# Walking a Two-Helix Minibinder Along a DUF4375 Domain

## The target and its site

The target is a DUF4375 domain-containing protein from Paenibacillaceae, and the chain used here may be only one domain of it.

Target sequence: MLLAVRGKDITTKTEMYQQLNEGQKGLYLFYSFHNHAKTIEEFYWFSSYYILEIQSWSGIKSGVQYFKDFEMVDLLEQMEDLIMQRSEDMNKGQQVSPTDLEKDKGLLNAVTEYFAKYNELSEKTINRMNEWIIDHQEDFLEMD

The site is built mostly from helices and is rich in greasy and aromatic side chains. Target residues Leu27, Tyr28, Phe30 and Tyr31 lie along one stretch, Trp45, Phe46, Tyr49 and Tyr50 along another, and Ile126, Ile133, Ile134 and Phe140 come from near the end of the chain. Charged residues are scattered among them: Arg6, Lys13 and Lys38 are positive, while Glu42, Glu53 and Glu131 are negative. A binder therefore has to cover hydrophobic surface while finding partners for the charges.

The binder is an 87-residue minibinder that meets this site with two helices, called helix 1 and helix 2 below.

Starting design: MKRRKRKKIIEKIAEFLDFLFDLASIIWLPGYLKYFKMRKKRKENKNGEDEDEFDEEEEEEVENAMMQMFEEFVKPIIKRFEEEEED

The two are predicted to dock like this:
């Protein structure tokens, strides 16, 4: 499986994603977002991107919910509500920008609160996912 | 459980997680490209048709993020197996 993915086009990689089980898909989706949540600017911009543009946030929430991490699901829903409300208030033609936090103190305060909570909760989320990996080792050992 | 078998299990799990990180690049790499362009406020003075590459600093940021993801997920699994050995 690993050798078959490297150097493959997007269509082949998408087909391999579809072969993942529900827990593996949840790991995949959370990984894709968490990799982008290292700074407050990344957390804000990428959550907006996932919510508004590529519409993958529901997949991330479902993945985290599969691991029964309801505190993280609740936080992701709160962030979604913030981004959706802001999107409704934005002028026509405005784009979400990493610099929005420098221009809007209310937004900065809200995102700072959610980012701090995200960092607090993400360790627990990762621990739950690791426990699941250990409990389902067979799904990870059949790679031949 | 034998140390040789446990080491092989850890290696297989690490290999699969590496596969997931690579597979997830379908989603997060295009996002990084767009994010870096907006952060840089790039100036297009000519045909900027090859803007689908990371510069050296951006490549380091991506590599560091992937390294951190590996340590956040693989390191605790190794520690868990070590704790089971103490019994």
């Amino acid at each position: 499986m690993l050798l078959a993915v490297r150097g493959k086009d997007i269509t082949t990689k998408t087909e391999m994603y579809q072969q993942l089980n529900e827990g593996q898909k949840g790991l995949y989706l959370f990984y894709s977002f968490h990799n982008h949540a290292k700074t407050i600017e990344e957390f804000y911009w990428f959550s907006s991107y996932y919510i508004l543009e590529i519409q993958s946030w529901s997949g991330i929430k479902s993945g985290v919910q599969y691991f029964k991490d309801f505190e993280m699901v609740d936080l992701l829903e709160q962030m979604e509500d913030l981004i959706m409300q802001r999107s409704e208030d934005m002028n026509k033609g405005q784009q979400v920008s990493p610099t929005d936090l420098e221009k809007d103190k209310g937004l900065l305060n809200a995102v700072t609160e959610y980012f701090a909570k995200y960092n607090e909760l993400s360790e627990k989320t990762i621990n739950r996912m690791n426990e699941w990996i250990i409990d389902h080792q067979e799904d990870f050992l059949e790679m031949d | 459980m034998k140390r040789r078998k446990r080491k092989k299990i850890i290696e297989k799990i690490a290999e699969f997680l590496d596969f997931l990180f690579d597979l997830a690049s379908i989603i997060w790499l295009p996002g990084y490209l767009k994010y870096f362009k907006m952060r840089k406020k790039r100036k297009e003075n000519k045909n900027g048709e090859d803007e689908d590459e990371f510069d050296e600093e951006e490549e380091e940021e991506v590599e560091n993020a992937m390294m951190q993801m590996f340590e956040e997920f693989v390191k605790p699994i190794i520690k868990r197996f070590e704790e089971e050995e103490e019994d």

Nothing here was measured: the structures are computed models, and the effect of each mutation was inferred from how a structure prediction model scored the interface. Whether any of these proteins really binds is unknown. Each variant was compared with the incumbent, the best design so far, which at first was the starting design.

## F81D

The variant F81D, on helix 2, scored level with the starting design, which stayed the incumbent. Phe81 of the binder had packed against the target's Ile134; Asp81 made no steady contact with the target. Elsewhere, the binder's Asp22 now formed a salt bridge with the target's Arg6, while the backbone hydrogen bond from the binder's Leu23 to the target's Tyr28 disappeared. Phe81's single contact was probably too small a part of the interface for its loss to show.

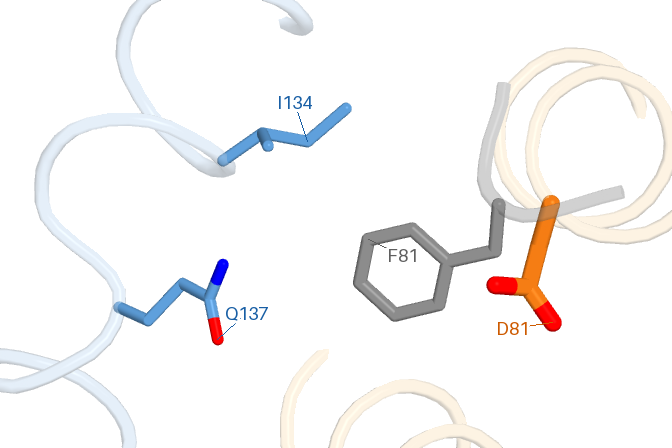
F81D, with the old side chain in gray, the new one in orange, and the target's Ile134 and Gln137 in blue. Here and below, any dashes link polar atoms that lie close in one sampled model; the discussion ignores those that don't recur across predictions.

## Y32A

Y32A, on helix 1, left the computed binding essentially unchanged, and the incumbent was kept. The side chain of the binder's Tyr32 had hydrogen-bonded to the backbone of the target's Asn35 and packed on the target's His36 and Phe46. Ala32 only grazed those last two. The model also showed the binder's Arg42 in a new salt bridge with the target's Glu102. Perhaps that offset some of the loss, but the contacts alone cannot settle it.

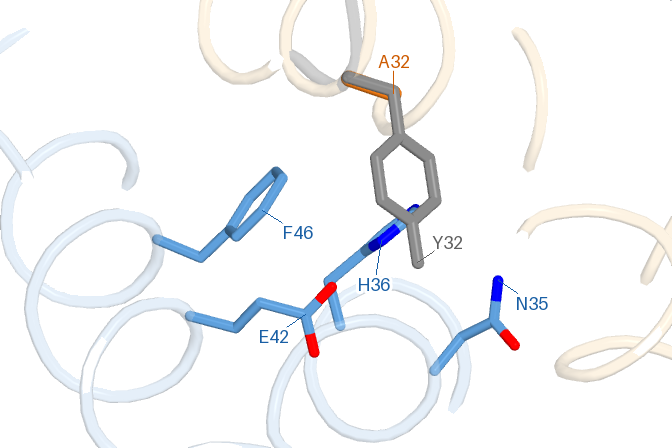
Y32A, with the target's Asn35, His36, Glu42 and Phe46.

## Y32L

At the same position, Y32L also matched the incumbent in silico and was not carried forward. Leu32 still packed on the target's His36 and Phe46, but the hydrogen bond to the backbone of Asn35 was gone. Since neither alanine nor leucine shifted the score, the tyrosine's hydrogen bond and its bulk both seem dispensable here, at least in the predictions.

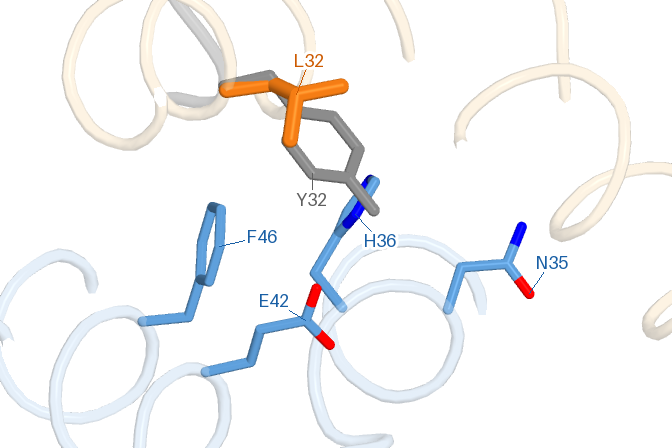
Y32L, with the target's Asn35, His36, Glu42 and Phe46.

## L23I

L23I, on helix 1, neither outperformed nor underperformed the incumbent, which remained in place. The binder's Leu23 had packed on the target's Lys13, Met16, Tyr17 and Tyr28, and its backbone hydrogen-bonded to Tyr28. Ile23 kept all of this except the contact with Tyr17. Leucine and isoleucine are equally greasy and the same size, which probably explains why so little changed.

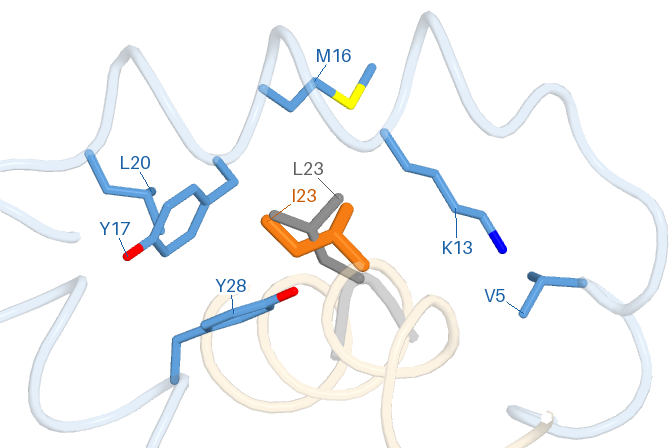
L23I, with the target's Val5, Lys13, Met16, Tyr17, Leu20 and Tyr28.

## I26T

The variant I26T, also on helix 1, scored about the same as the incumbent, so isoleucine stayed. Ile26 of the binder had packed on the target's Ile10 and Lys13; Thr26 held on to Lys13 but lost Ile10. Nearby, the binder's Asp22 gained a salt bridge with the target's Lys13, while the binder's Leu20 and Leu23 each lost a contact. Threonine is still big enough to lie against Lys13, which may be most of what this position offers.

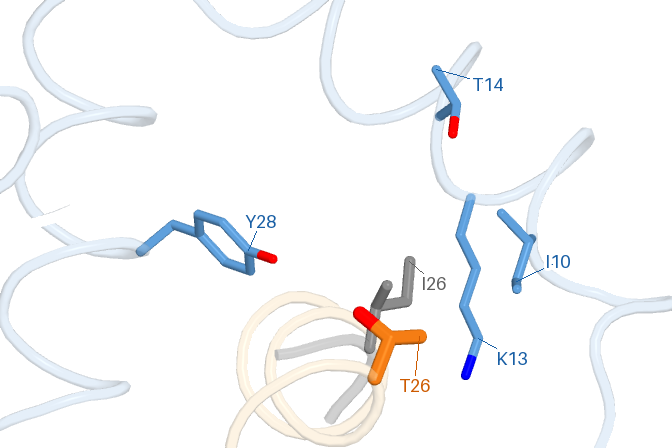
I26T, with the target's Ile10, Lys13, Thr14 and Tyr28.

## L17Y

L17Y, on helix 1, scored above the starting design and became the new incumbent. The binder's Leu17 had touched only the target's Tyr31. Tyr17 kept that contact, added packing on the target's Ile133, and formed a hydrogen bond with the target's Asn130. The binder's Phe16 also picked up contacts with the target's Leu27 and Ile133. A likely reason for the gain is that tyrosine combines a broad ring, suited to greasy neighbors, with a polar group that can satisfy an asparagine.

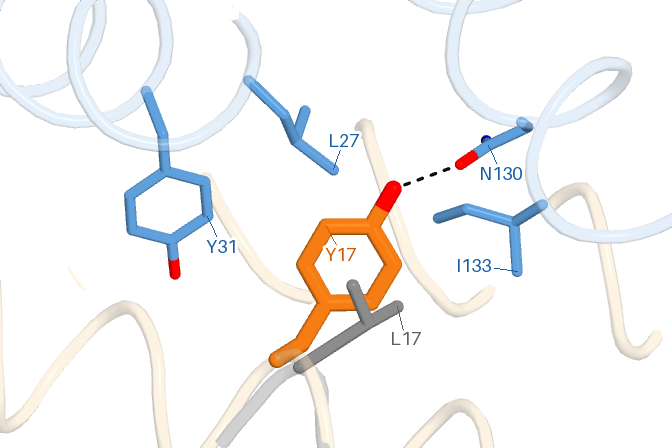
L17Y, with the target's Leu27, Tyr31, Asn130 and Ile133.

## E72G

Against the incumbent now carrying Tyr17, E72G on helix 2 made no real difference to the computed binding, and Glu72 was retained. That glutamate had hydrogen-bonded to the target's His34, packed on it, and formed a salt bridge with the target's Lys38. Gly72 has no side chain to do any of this and merely brushed the target's Ile126. Polar contacts often repay little, because both partners must give up water to make them; that may be the case here.

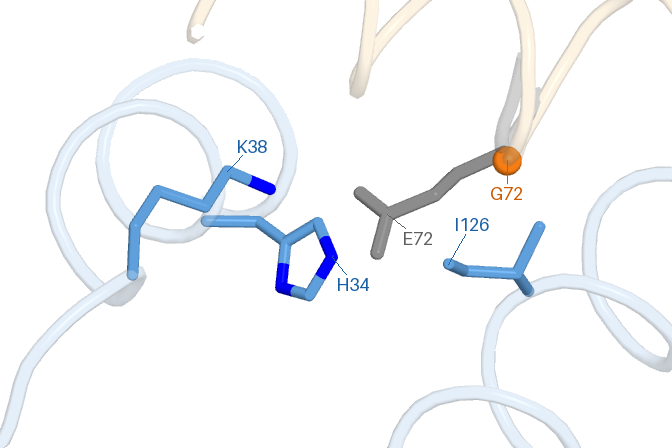
E72G, with the target's His34, Lys38 and Ile126.

## M69I

M69I, on helix 2, scored below the incumbent and was dropped. The binder's Met69 had packed on four target residues: Tyr31, His34, Asn35 and Lys38. Ile69 reached only Tyr31 and Asn35. The backbone hydrogen bond from the binder's Phe73 to the target's Asn130 was lost as well. Methionine is longer and more flexible than isoleucine, so the shorter side chain probably could not cover the same surface.

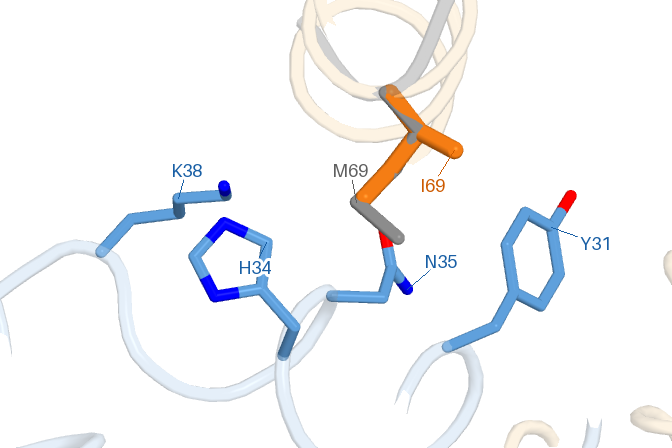
M69I, with the target's Tyr31, His34, Asn35 and Lys38.

## K12Q

Near the start of helix 1, K12Q came out even with the incumbent, which was left unchanged. Lys12 of the binder had formed a salt bridge with the target's Asp144. Gln12 gave that up, but packed on the target's Leu141 and hydrogen-bonded through its side chain to the backbone of Glu142. One modest set of contacts seems to have replaced another.

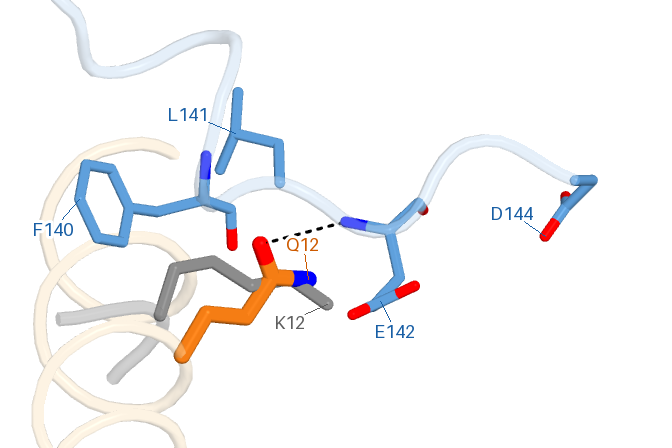
K12Q, with the target's Phe140, Leu141, Glu142 and Asp144.

## L20K

L20K, in the middle of helix 1, scored far below the incumbent and was rejected. In the incumbent, the binder's Leu20 packed on the target's Leu27 and Tyr28. The model could not place Lys20 with any certainty, so its new contacts cannot be read. The likely problem is the charge: lysine pays a high price for leaving water, and these greasy neighbors offer it little in return.

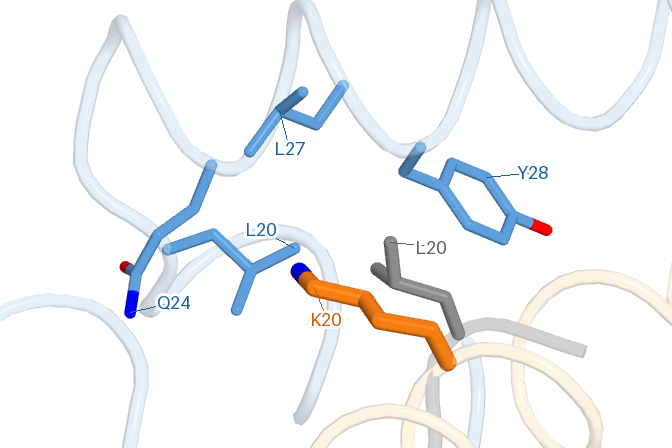
L20K, with the target's Leu20, Gln24, Leu27 and Tyr28.

## K12M

K12M returned to the position near the start of helix 1 and again tied with the incumbent, so Lys12 stayed. The salt bridge with the target's Asp144 was replaced by packing on the target's Phe140 and Leu141. Charged lysine, polar glutamine and greasy methionine all scored alike here, which suggests that this part of the target, with both acidic and hydrophobic residues in reach, is not selective.

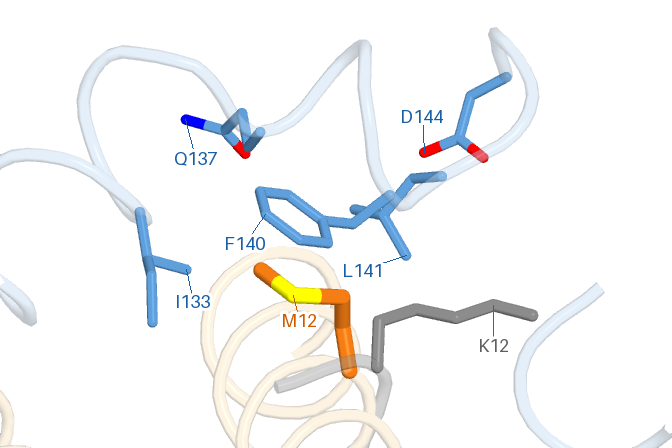
K12M, with the target's Ile133, Gln137, Phe140, Leu141 and Asp144.

## F16W

The variant F16W, on helix 1, performed on a par with the incumbent in silico, and phenylalanine was kept. Phe16 of the binder had packed on the target's Gln24, Leu27, Ile133 and Phe140. Trp16 kept Gln24 and Phe140, lost Leu27 and Ile133, and gained the target's Leu20. Tryptophan is also large, aromatic and mostly greasy, so it could plausibly fill much the same role with a different set of neighbors.

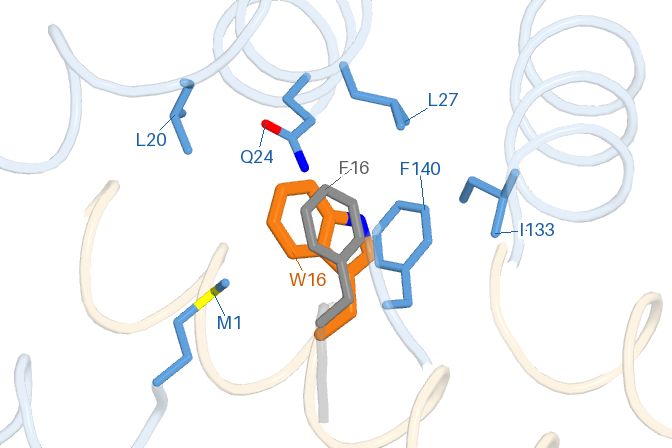
F16W, with the target's Met1, Leu20, Gln24, Leu27, Ile133 and Phe140.

## I9L

With I9L, near the start of helix 1, computed binding went up, and the variant became the new incumbent. Yet the listed contact was the same before and after: Ile9 had packed on the target's Gln137, and so did Leu9. The contacts therefore do not explain the gain. Leucine is a slightly more helix-friendly residue than isoleucine, which might have helped, but that is only a guess.

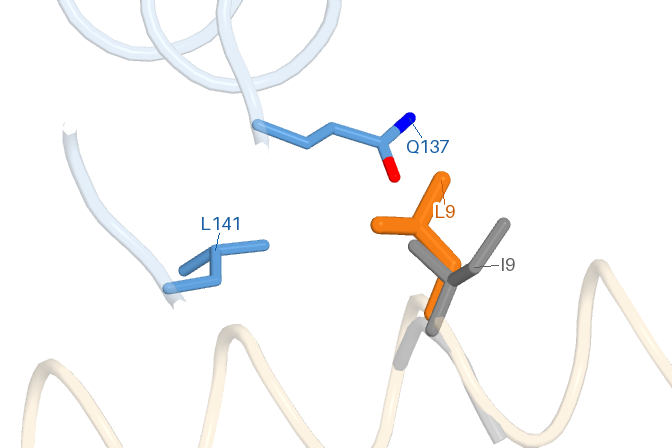
I9L, with the target's Gln137 and Leu141.

## F21I

F21I, on helix 1, underperformed the incumbent and was not adopted. The binder's Phe21 packed on the target's Tyr31, and Ile21 still touched the same residue. The binder's Leu23 also lost its contact with the target's Tyr17. A plausible reason for the drop is that isoleucine has no aromatic ring to lay against the tyrosine, so the contact survived in a poorer form.

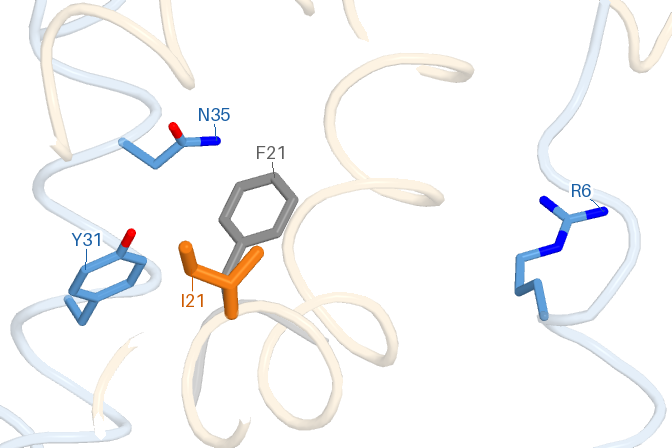
F21I, with the target's Arg6, Tyr31 and Asn35.

## G31A

G31A, on helix 1, gave no clear change in score, and the incumbent kept its glycine. Gly31 had come only faintly near the target's Trp45, Phe46 and Tyr49. Ala31 packed on the target's His36, Phe46 and Tyr49, and the binder's Tyr32 and Lys34 each gained a contact too. More contacts did not mean a better score: a single methyl group probably adds too little surface to count for much.

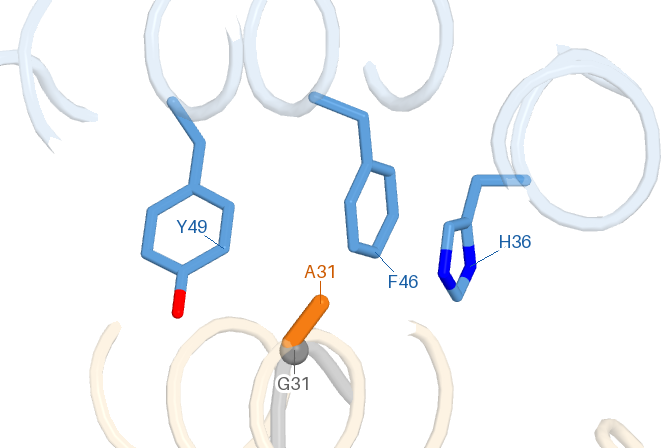
G31A, with the target's His36, Phe46 and Tyr49.

## W28S

W28S, on helix 1, outperformed the incumbent in silico and took its place. Trp28 of the binder had packed on the target's His36; Ser28 instead made a hydrogen bond with it. Several neighboring contacts were lost, including that of the binder's Ala24 with the target's Tyr28, so the gain did not come from a larger interface. Perhaps a small polar residue suits this histidine better than a bulky, mostly greasy one that found little else to cover.

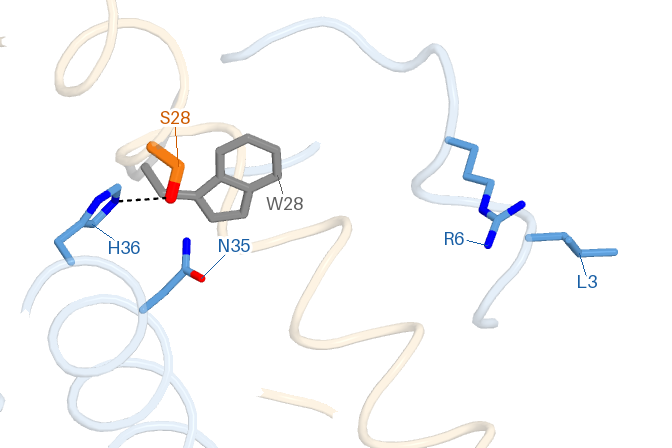
W28S, with the target's Leu3, Arg6, Asn35 and His36.

## R39K

The variant R39K, toward the end of helix 1, scored below the incumbent, and arginine was retained. Both residues are positively charged, and both came only marginally close to the target's Pro98. No other contact changed. Nothing in the modelled interface accounts for the drop, so it is best remembered as an unexplained result.

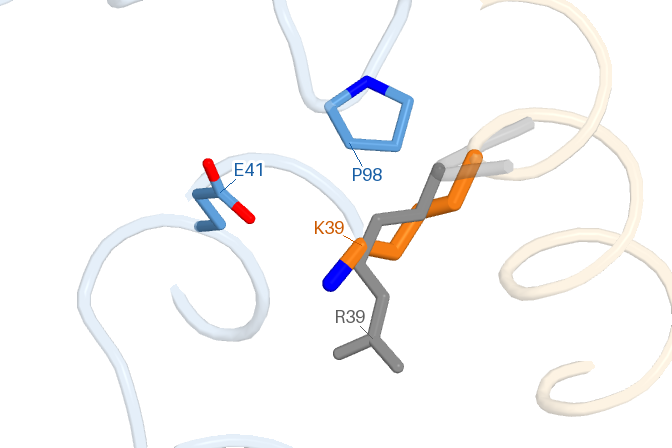
R39K, with the target's Glu41 and Pro98.

## F16V

F16V brought a large fall in computed binding, far below the incumbent, and was discarded. Phe16 of the binder was by now packing on five target residues: Gln24, Leu27, Ile133, Phe140 and Leu141. Val16 kept only Phe140. The binder's Ile13 also lost its contact with the target's Leu141. Valine is greasy but much smaller, and it probably left a gap that tryptophan, tried earlier at this position, had been large enough to fill.

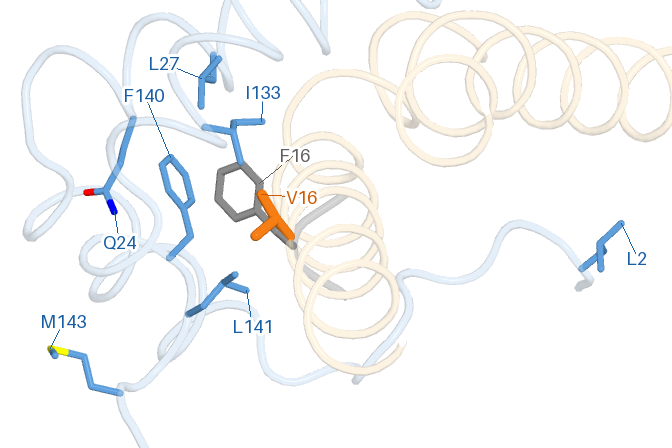
F16V, with the target's Leu2, Gln24, Leu27, Ile133, Phe140, Leu141 and Met143.

## I27E

I27E, on helix 1, scored about as well as the incumbent, which was left as it was. The binder's Ile27 had packed on the target's Tyr50. Glu27 swapped that for hydrogen bonds with the target's Tyr28 and Tyr50, while the binder's Ser25 lost its hydrogen bond to the target's Lys13. Tyrosine has both a greasy ring and a polar group, which may be why such different side chains served equally well.

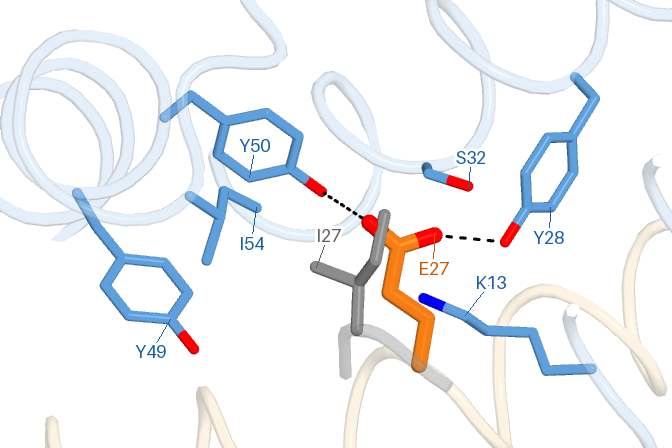
I27E, with the target's Lys13, Tyr28, Ser32, Tyr49, Tyr50 and Ile54.

## The best design

The best design was the incumbent left standing after I27E. It carries L17Y + I9L + W28S and scored far above the starting design.

Final design: MKRRKRKKLIEKIAEFYDFLFDLASIISLPGYLKYFKMRKKRKENKNGEDEDEFDEEEEEEVENAMMQMFEEFVKPIIKRFEEEEED

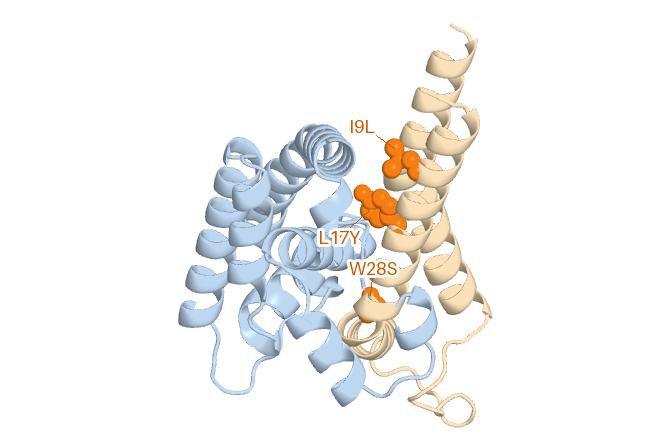
The whole final complex, with the target in pale blue, the binder in pale orange, and the side chains that differ from the start as orange spheres.

## What this target wants from a binder

The predictions favor a greasy, largely aromatic face on helix 1. Position 16 carries much of it and needs a large aromatic side chain: phenylalanine and tryptophan scored alike, while valine cost a great deal. Position 20 wants a hydrophobic residue against the target's Leu27 and Tyr28, and the one charge tried there did severe harm. At position 21, phenylalanine was favored over isoleucine beside the target's Tyr31.

Position 17 rewards a side chain that is both aromatic and polar. Tyrosine there can pack on the target's Tyr31 and hydrogen-bond to its Asn130. At position 28, facing the target's His36, small and polar serine was favored over bulky tryptophan. On helix 2, position 69 favors long, flexible methionine over isoleucine.

Two preferences should be held more loosely because the contacts do not explain them: leucine over isoleucine at position 9, and arginine over lysine at position 39.

Other positions look forgiving of the changes tried. Positions 12, 23, 26, 27, 31, 32, 72 and 81 all accepted substitutions with little change in score, even when a salt bridge or hydrogen bond was lost. They offer room to adjust other properties, though each change was tested singly, and several together might behave differently. The binder's Tyr35 and Phe73 also make many modelled contacts, with the target's Trp45 and Phe46 and with its Phe30 and Tyr31 respectively, but neither was mutated, so their importance remains untested.

What to avoid, by these predictions, is putting a charge into the greasy center of helix 1 or shrinking its key aromatic residue. It is also unwise to judge a mutation by counting contacts: G31A gained several without scoring higher, while W28S lost several and scored better.